Q: The target is Coactosin-like protein: MATKIDKEACRAAYNLVRDDGSAVIWVTFKYDGSTIVPGEQGAEYQHFIQQCTDDVRLFAFVRFTTGDAMSKRSKFALITWIGENVSGLQRAKTGTDKTLVKEVVQNFAKEFVISDRKELEEDFIKSELKKAGGANYDAQTE

The starting binder is: SNEDLKEGIEYLKDLAAELRELLKSDSKEDIKLKVKEMKNFLEELDKVAGGGIFVEMFREWKKLENSVDKKEISKELDKQEKEAEKLEKANQ

A: Every structure and outcome here is computed, not measured by experiment.

Q: In which direction does the binder substitution pair D14T + L33D push predicted binding?

A: Sharply downward. In the starting design, D14 on helix 1 touches target M1 and hydrogen-bonds to its backbone, while L33 on helix 2 rests against target L100 and E103. The variant cannot be placed reliably, so its contacts are unknown, though an aspartate beside E103 could be repelled. The starting design remains the incumbent.

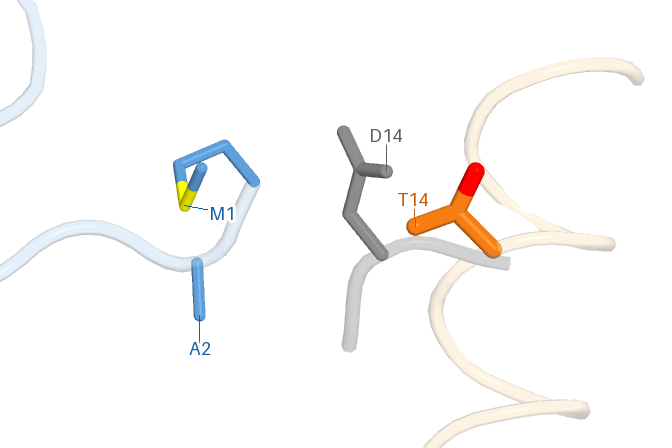
D14T near target M1 and A2, with the old side chain gray, the new one orange and target residues blue. These views use one predicted model apiece and draw its polar contacts as dashes; only those that persist from model to model count as bonds in the text.

Q: Should I expect E7L + D14K to boost binding?

A: No, expect a steep decline. E7, on helix 1, lies against target L89, and lysine reverses the charge at position 14, beside target M1. Again no dependable binding arrangement emerges, so contacts cannot explain the loss. Neither substitution is kept.

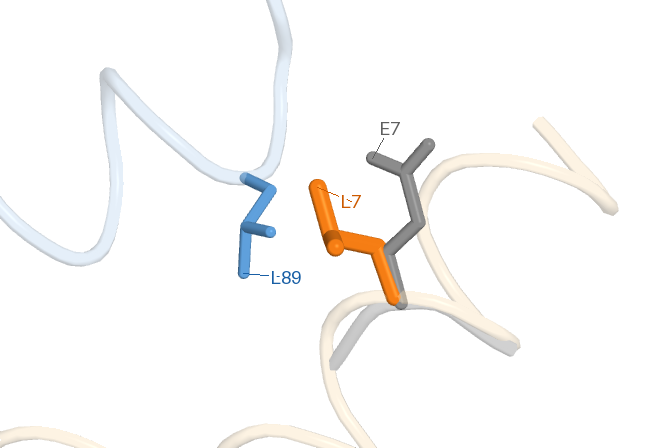
E7L beside target L89, with the variant overlaid on the earlier design's pose.

Q: Is E7V + E44H likely to gain or lose affinity?

A: Likely to lose a great deal. E44, on helix 2, sits against target A92 and G95. A histidine ring might fit awkwardly there, and valine might fall short of target L89, but the variant's placement is too uncertain to tell. The incumbent stands.

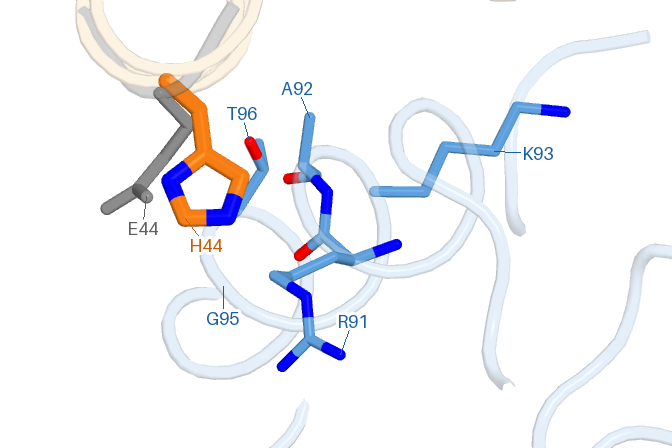
E44H near target A92, G95 and T96, with the variant overlaid on the earlier design's pose.

Q: How would you classify the effect of E43F + N66G on binding?

A: Greatly increased, in the prediction. Neither position 43 on helix 2 nor position 66 in a loop touches the target consistently, before or after, so contacts do not explain it. Glycine may ease a turn in the binder, but the credit cannot be divided. This design becomes the incumbent.

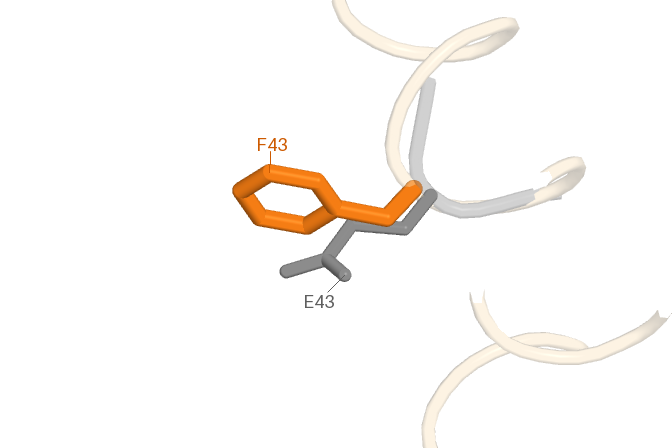
E43F, with no target residue near enough to be drawn.

Q: Which way does D14E + E76T move binding?

A: Far downward, as modelled. E14 keeps the hydrogen bond to the backbone of target M1 but loses the snug fit against that residue. Position 76, on helix 4, stays clear of the target. Meanwhile binder E37 leaves target L100 and approaches the like-charged D97, which may contribute. The pair is dropped.

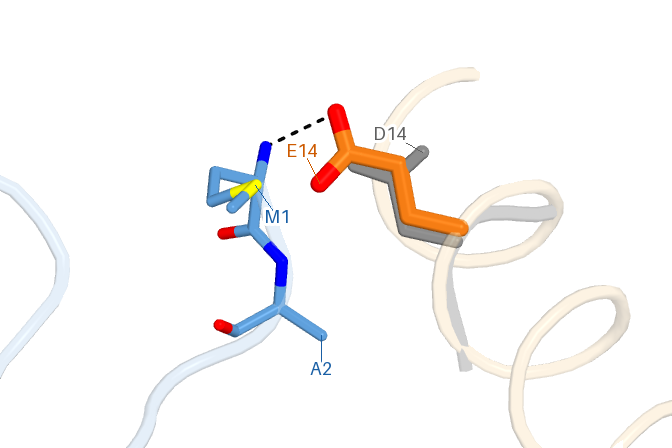
D14E beside target M1 and A2.

Q: Is a boost likely from L33N + N40S?

A: No, expect a large decline. On helix 2, N33 trades leucine's close contact with target E103 for a hydrogen bond to it. The shorter S40 gives up asparagine's hydrogen bond to target T99 and touches T96 instead. The new bond apparently does not repay these losses, and the incumbent stays.

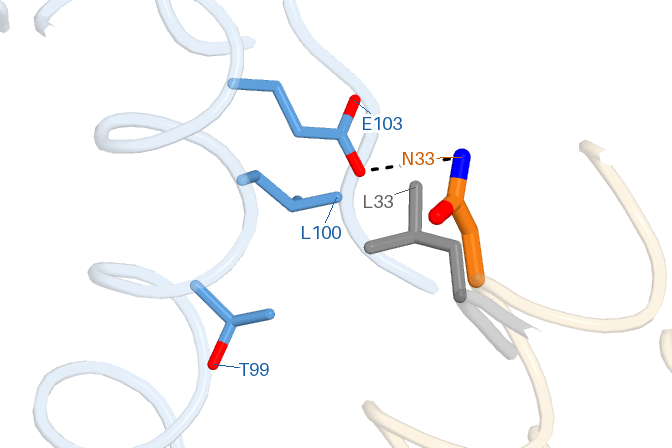
L33N among target T99, L100 and E103.

Q: Would E18D + I53L gain or lose affinity?

A: It is likely to gain. On helix 1, the shorter D18 keeps the salt bridge to target K4 but lets go of A2. Position 53, on helix 3, has no lasting target contact either way. Binder D14 now reaches target A2 and L33 reaches L100, although binder K34 nears the like-charged K4. A subtle reseating may explain the gain. Both substitutions join the incumbent.

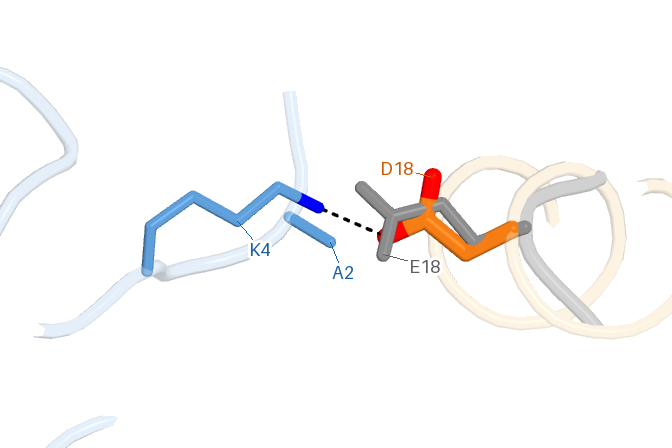
E18D near target A2 and K4.

Q: Is binding increased, decreased or unchanged by L22A + E37L?

A: Predicted to be increased. E37, on helix 2, touches target L100 but holds a negative charge near D97. Leucine removes that charge and lies against both T99 and L100, a plausible source of the gain, though L22A, away from the interface on helix 1, may contribute. Binder D18 regains target A2, while D14 slips off A2 and L33 off L100. This is the new incumbent.

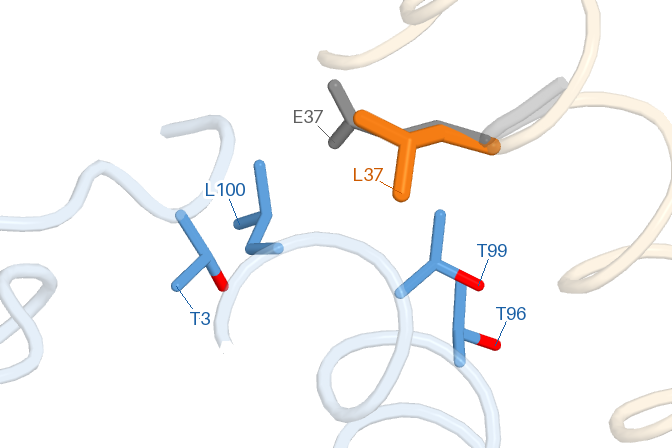
E37L among target T3, T96, T99 and L100.

Q: In which direction does D4E + E44L push binding?

A: Nowhere much; the prediction stays about level. D4, on helix 1, touches target G88, and the longer E4 hydrogen-bonds to the backbone of G88 and L89. L44 covers target A92 and G95 just as glutamate does, suggesting that shape matters more than charge there. Added contacts with target A2, T96 and L100 bring no clear benefit, so the incumbent stays.

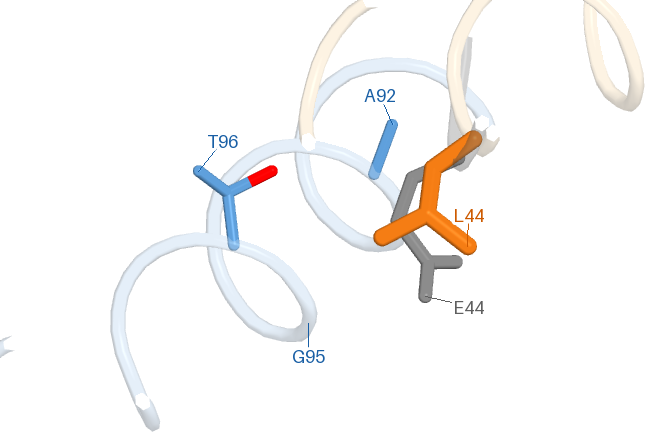
E44L against target A92, G95 and T96.

Q: Should I expect E7A + Y11F to strengthen binding?

A: No, expect a decline. Alanine at 7 only grazes target L89. On the same helix, F11 keeps its ring against target A2 and K93, but without tyrosine's hydroxyl it loses the hydrogen bonds to T3, including the one to its backbone. Binder D4 also leaves target G88. Either substitution could be responsible, and neither is kept.

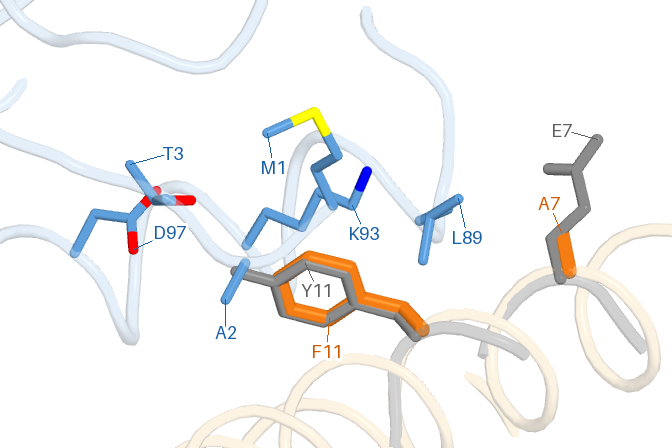
Y11F and E7A near target A2, T3, L89 and K93.

Q: Is L37R + V48M likely to gain or lose affinity?

A: Likely to lose heavily. R37 keeps target T99 and L100 and adds a salt bridge to D97. M48, on helix 2, extends valine's contact with target G88 to L89. However, binder F41 loses L89 and D4 loses G88. Methionine may crowd its neighbours out, or arginine may be costly to bury. The incumbent holds.

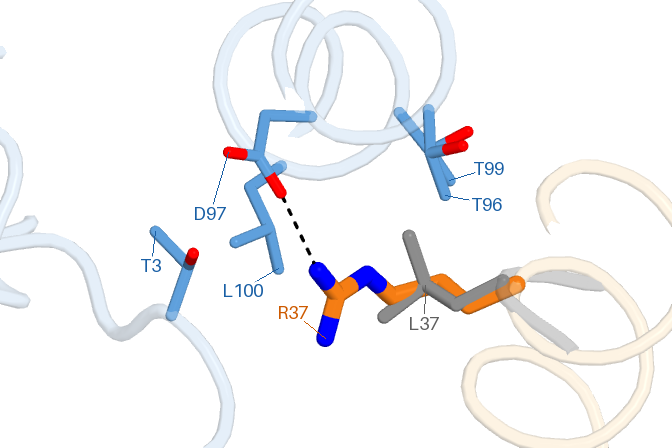
L37R among target T96, D97, T99 and L100.

Q: How would you classify D14E + D30E?

A: Predicted binding is essentially unchanged. E14 retains both the close contact and the backbone hydrogen bond with target M1, and position 30 on helix 2 stays out of the interface. Glutamate thus looks tolerable at 14, so the earlier loss with D14E may reflect E76T or the different incumbent. Nothing is carried forward.

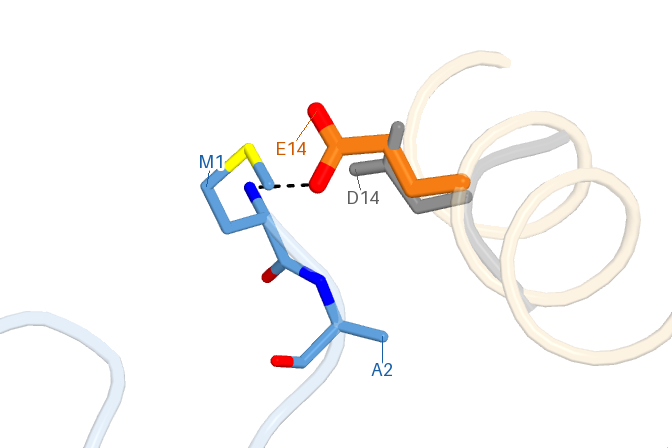
D14E next to target M1 and A2.

Q: Which way does L37T + V48G push binding?

A: Downward, by the prediction. Threonine loses leucine's hold on target T99 and L100 and merely brushes T96. Glycine gives up the contact with target G88 and may also loosen helix 2. Both remove nonpolar surface, which probably accounts for the decline. The incumbent stays.

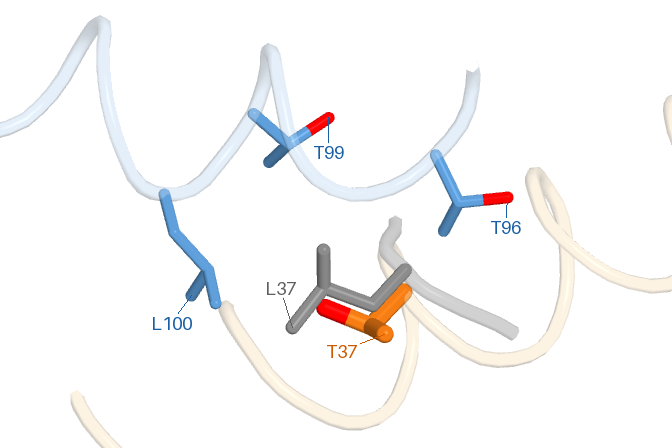
L37T near target T96, T99 and L100.

Q: Can I expect a boost from D14R + K36F?

A: No, a large decline is predicted. R14 still touches target M1 but loses the backbone hydrogen bond. K36, on helix 2, lies along target T99 and E142 and forms a salt bridge with the latter; phenylalanine keeps only T99. Binder D4 and D18 also lose target G88 and A2, respectively. The lost polar pairings are a plausible cause, and the design is set aside.

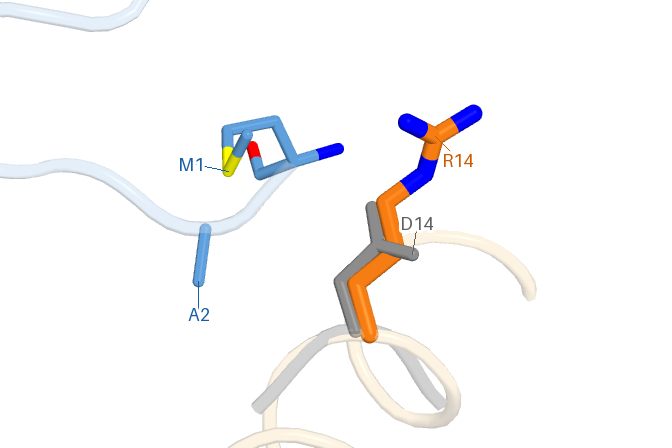
D14R beside target M1 and A2.

Q: Would E7R + F41S gain or lose affinity?

A: It is likely to lose. R7 still lies against target L89. F41, on helix 2, spans target L89, A92 and T96, whereas serine reaches only T96. Binder Y11 and L45 pick up L89 and A92, and L33 reaches L100, but Y11 loses target A2 and its backbone hydrogen bond to T3, and D4 loses G88. The neighbours seem to fill in for the ring imperfectly. The incumbent stands.

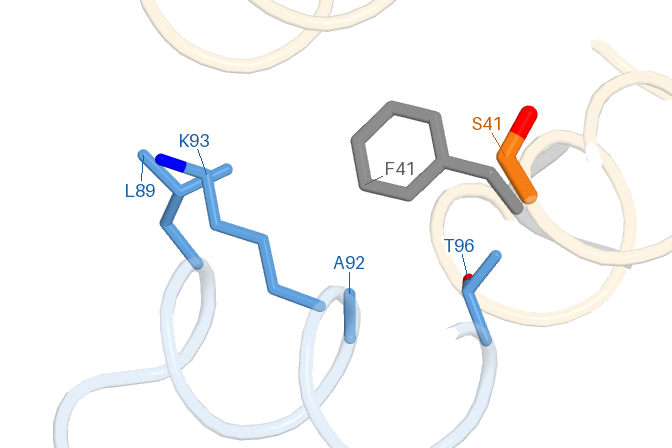
F41S near target L89, A92, K93 and T96.

Q: Is binding increased, decreased or unchanged with N40F + F41S?

A: Decreased, as computed. F40 loses the hydrogen bond to target T99 and only skims T96 and T99, so a ring one position along does not replace F41. S41 again touches only T96, and the same rearrangement follows. That repetition points toward F41S, although it never appears alone. Neither substitution is kept.

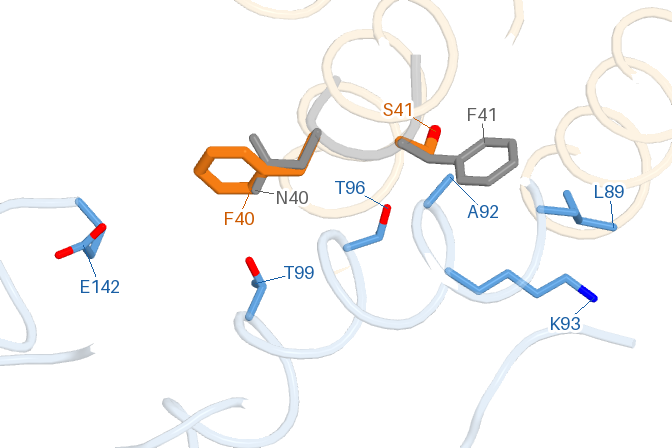
F41S and N40F near target L89, A92, T96 and T99.

Q: In which direction does L33A + E44A push binding?

A: Steeply downward, in the model. A33 hardly reaches target E103, and A44 keeps target A92 but loses G95. Binder F41 also loses A92 and D4 loses G88, while D14 picks up target A2. Alanine is probably too small at one or both sites. The incumbent stays.

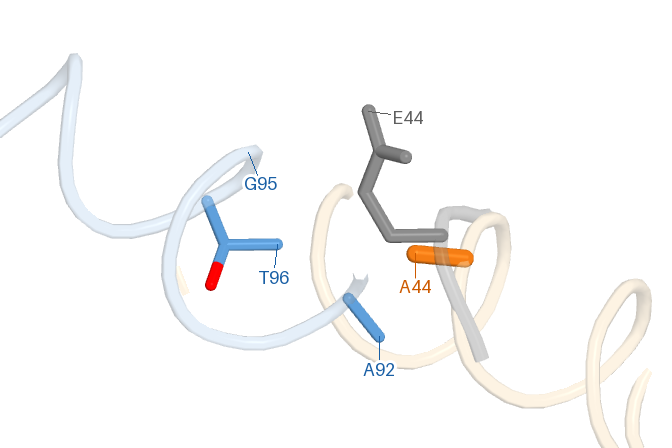
E44A beside target A92, G95 and T96.

Q: Should I expect D14T + L33I to boost binding?

A: No, expect little change. T14 loses the backbone hydrogen bond to target M1 but nestles against M1 and A2, and I33 touches target E103 as leucine does. This suggests that L33D was the greater problem when paired with D14T, though the incumbent has changed since. It also shows that the bond to M1 may be dispensable. The incumbent is retained.

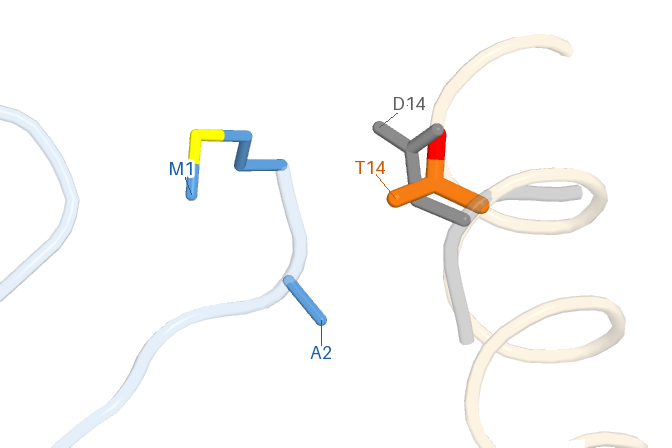
D14T against target M1 and A2.

Q: Which design is best overall?

A: The incumbent, carrying E18D + L22A + E37L + E43F + I53L + N66G. It is predicted to bind far better than the start, with a confidently modelled interface: SNEDLKEGIEYLKDLAADLREALKSDSKEDIKLKVKLMKNFLFELDKVAGGGLFVEMFREWKKLEGSVDKKEISKELDKQEKEAEKLEKANQ

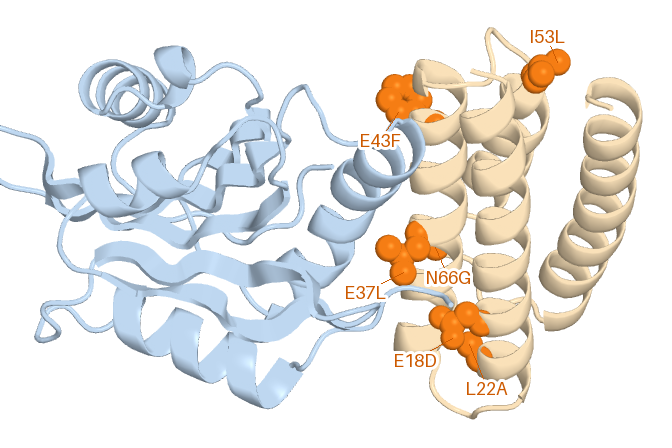
The final complex, with the target pale blue, the binder pale orange and side chains that differ from the start as orange spheres.

Q: What does this target want from a binder?

A: The predictions favor binder helix 2 lying along the target's helical stretch from G88 to E103. That means leucine or isoleucine at 33, leucine at 37, phenylalanine at 41, valine at 48, and glutamate or leucine at 44, with N40 hydrogen-bonding to target T99 and K36 pairing with target E142.

On helix 1, they favor Y11 with its hydroxyl bonded to target T3, a side chain at 7 long enough to reach target L89, aspartate at 18, and aspartate, glutamate or threonine at 14 beside target M1.

They disfavor positive charge at 14, small or polar residues at 33 and 41, and either charge at 37, although each inference rests on paired substitutions. An added hydrogen bond or salt bridge does not ensure a predicted gain, and positions away from the interface can matter greatly.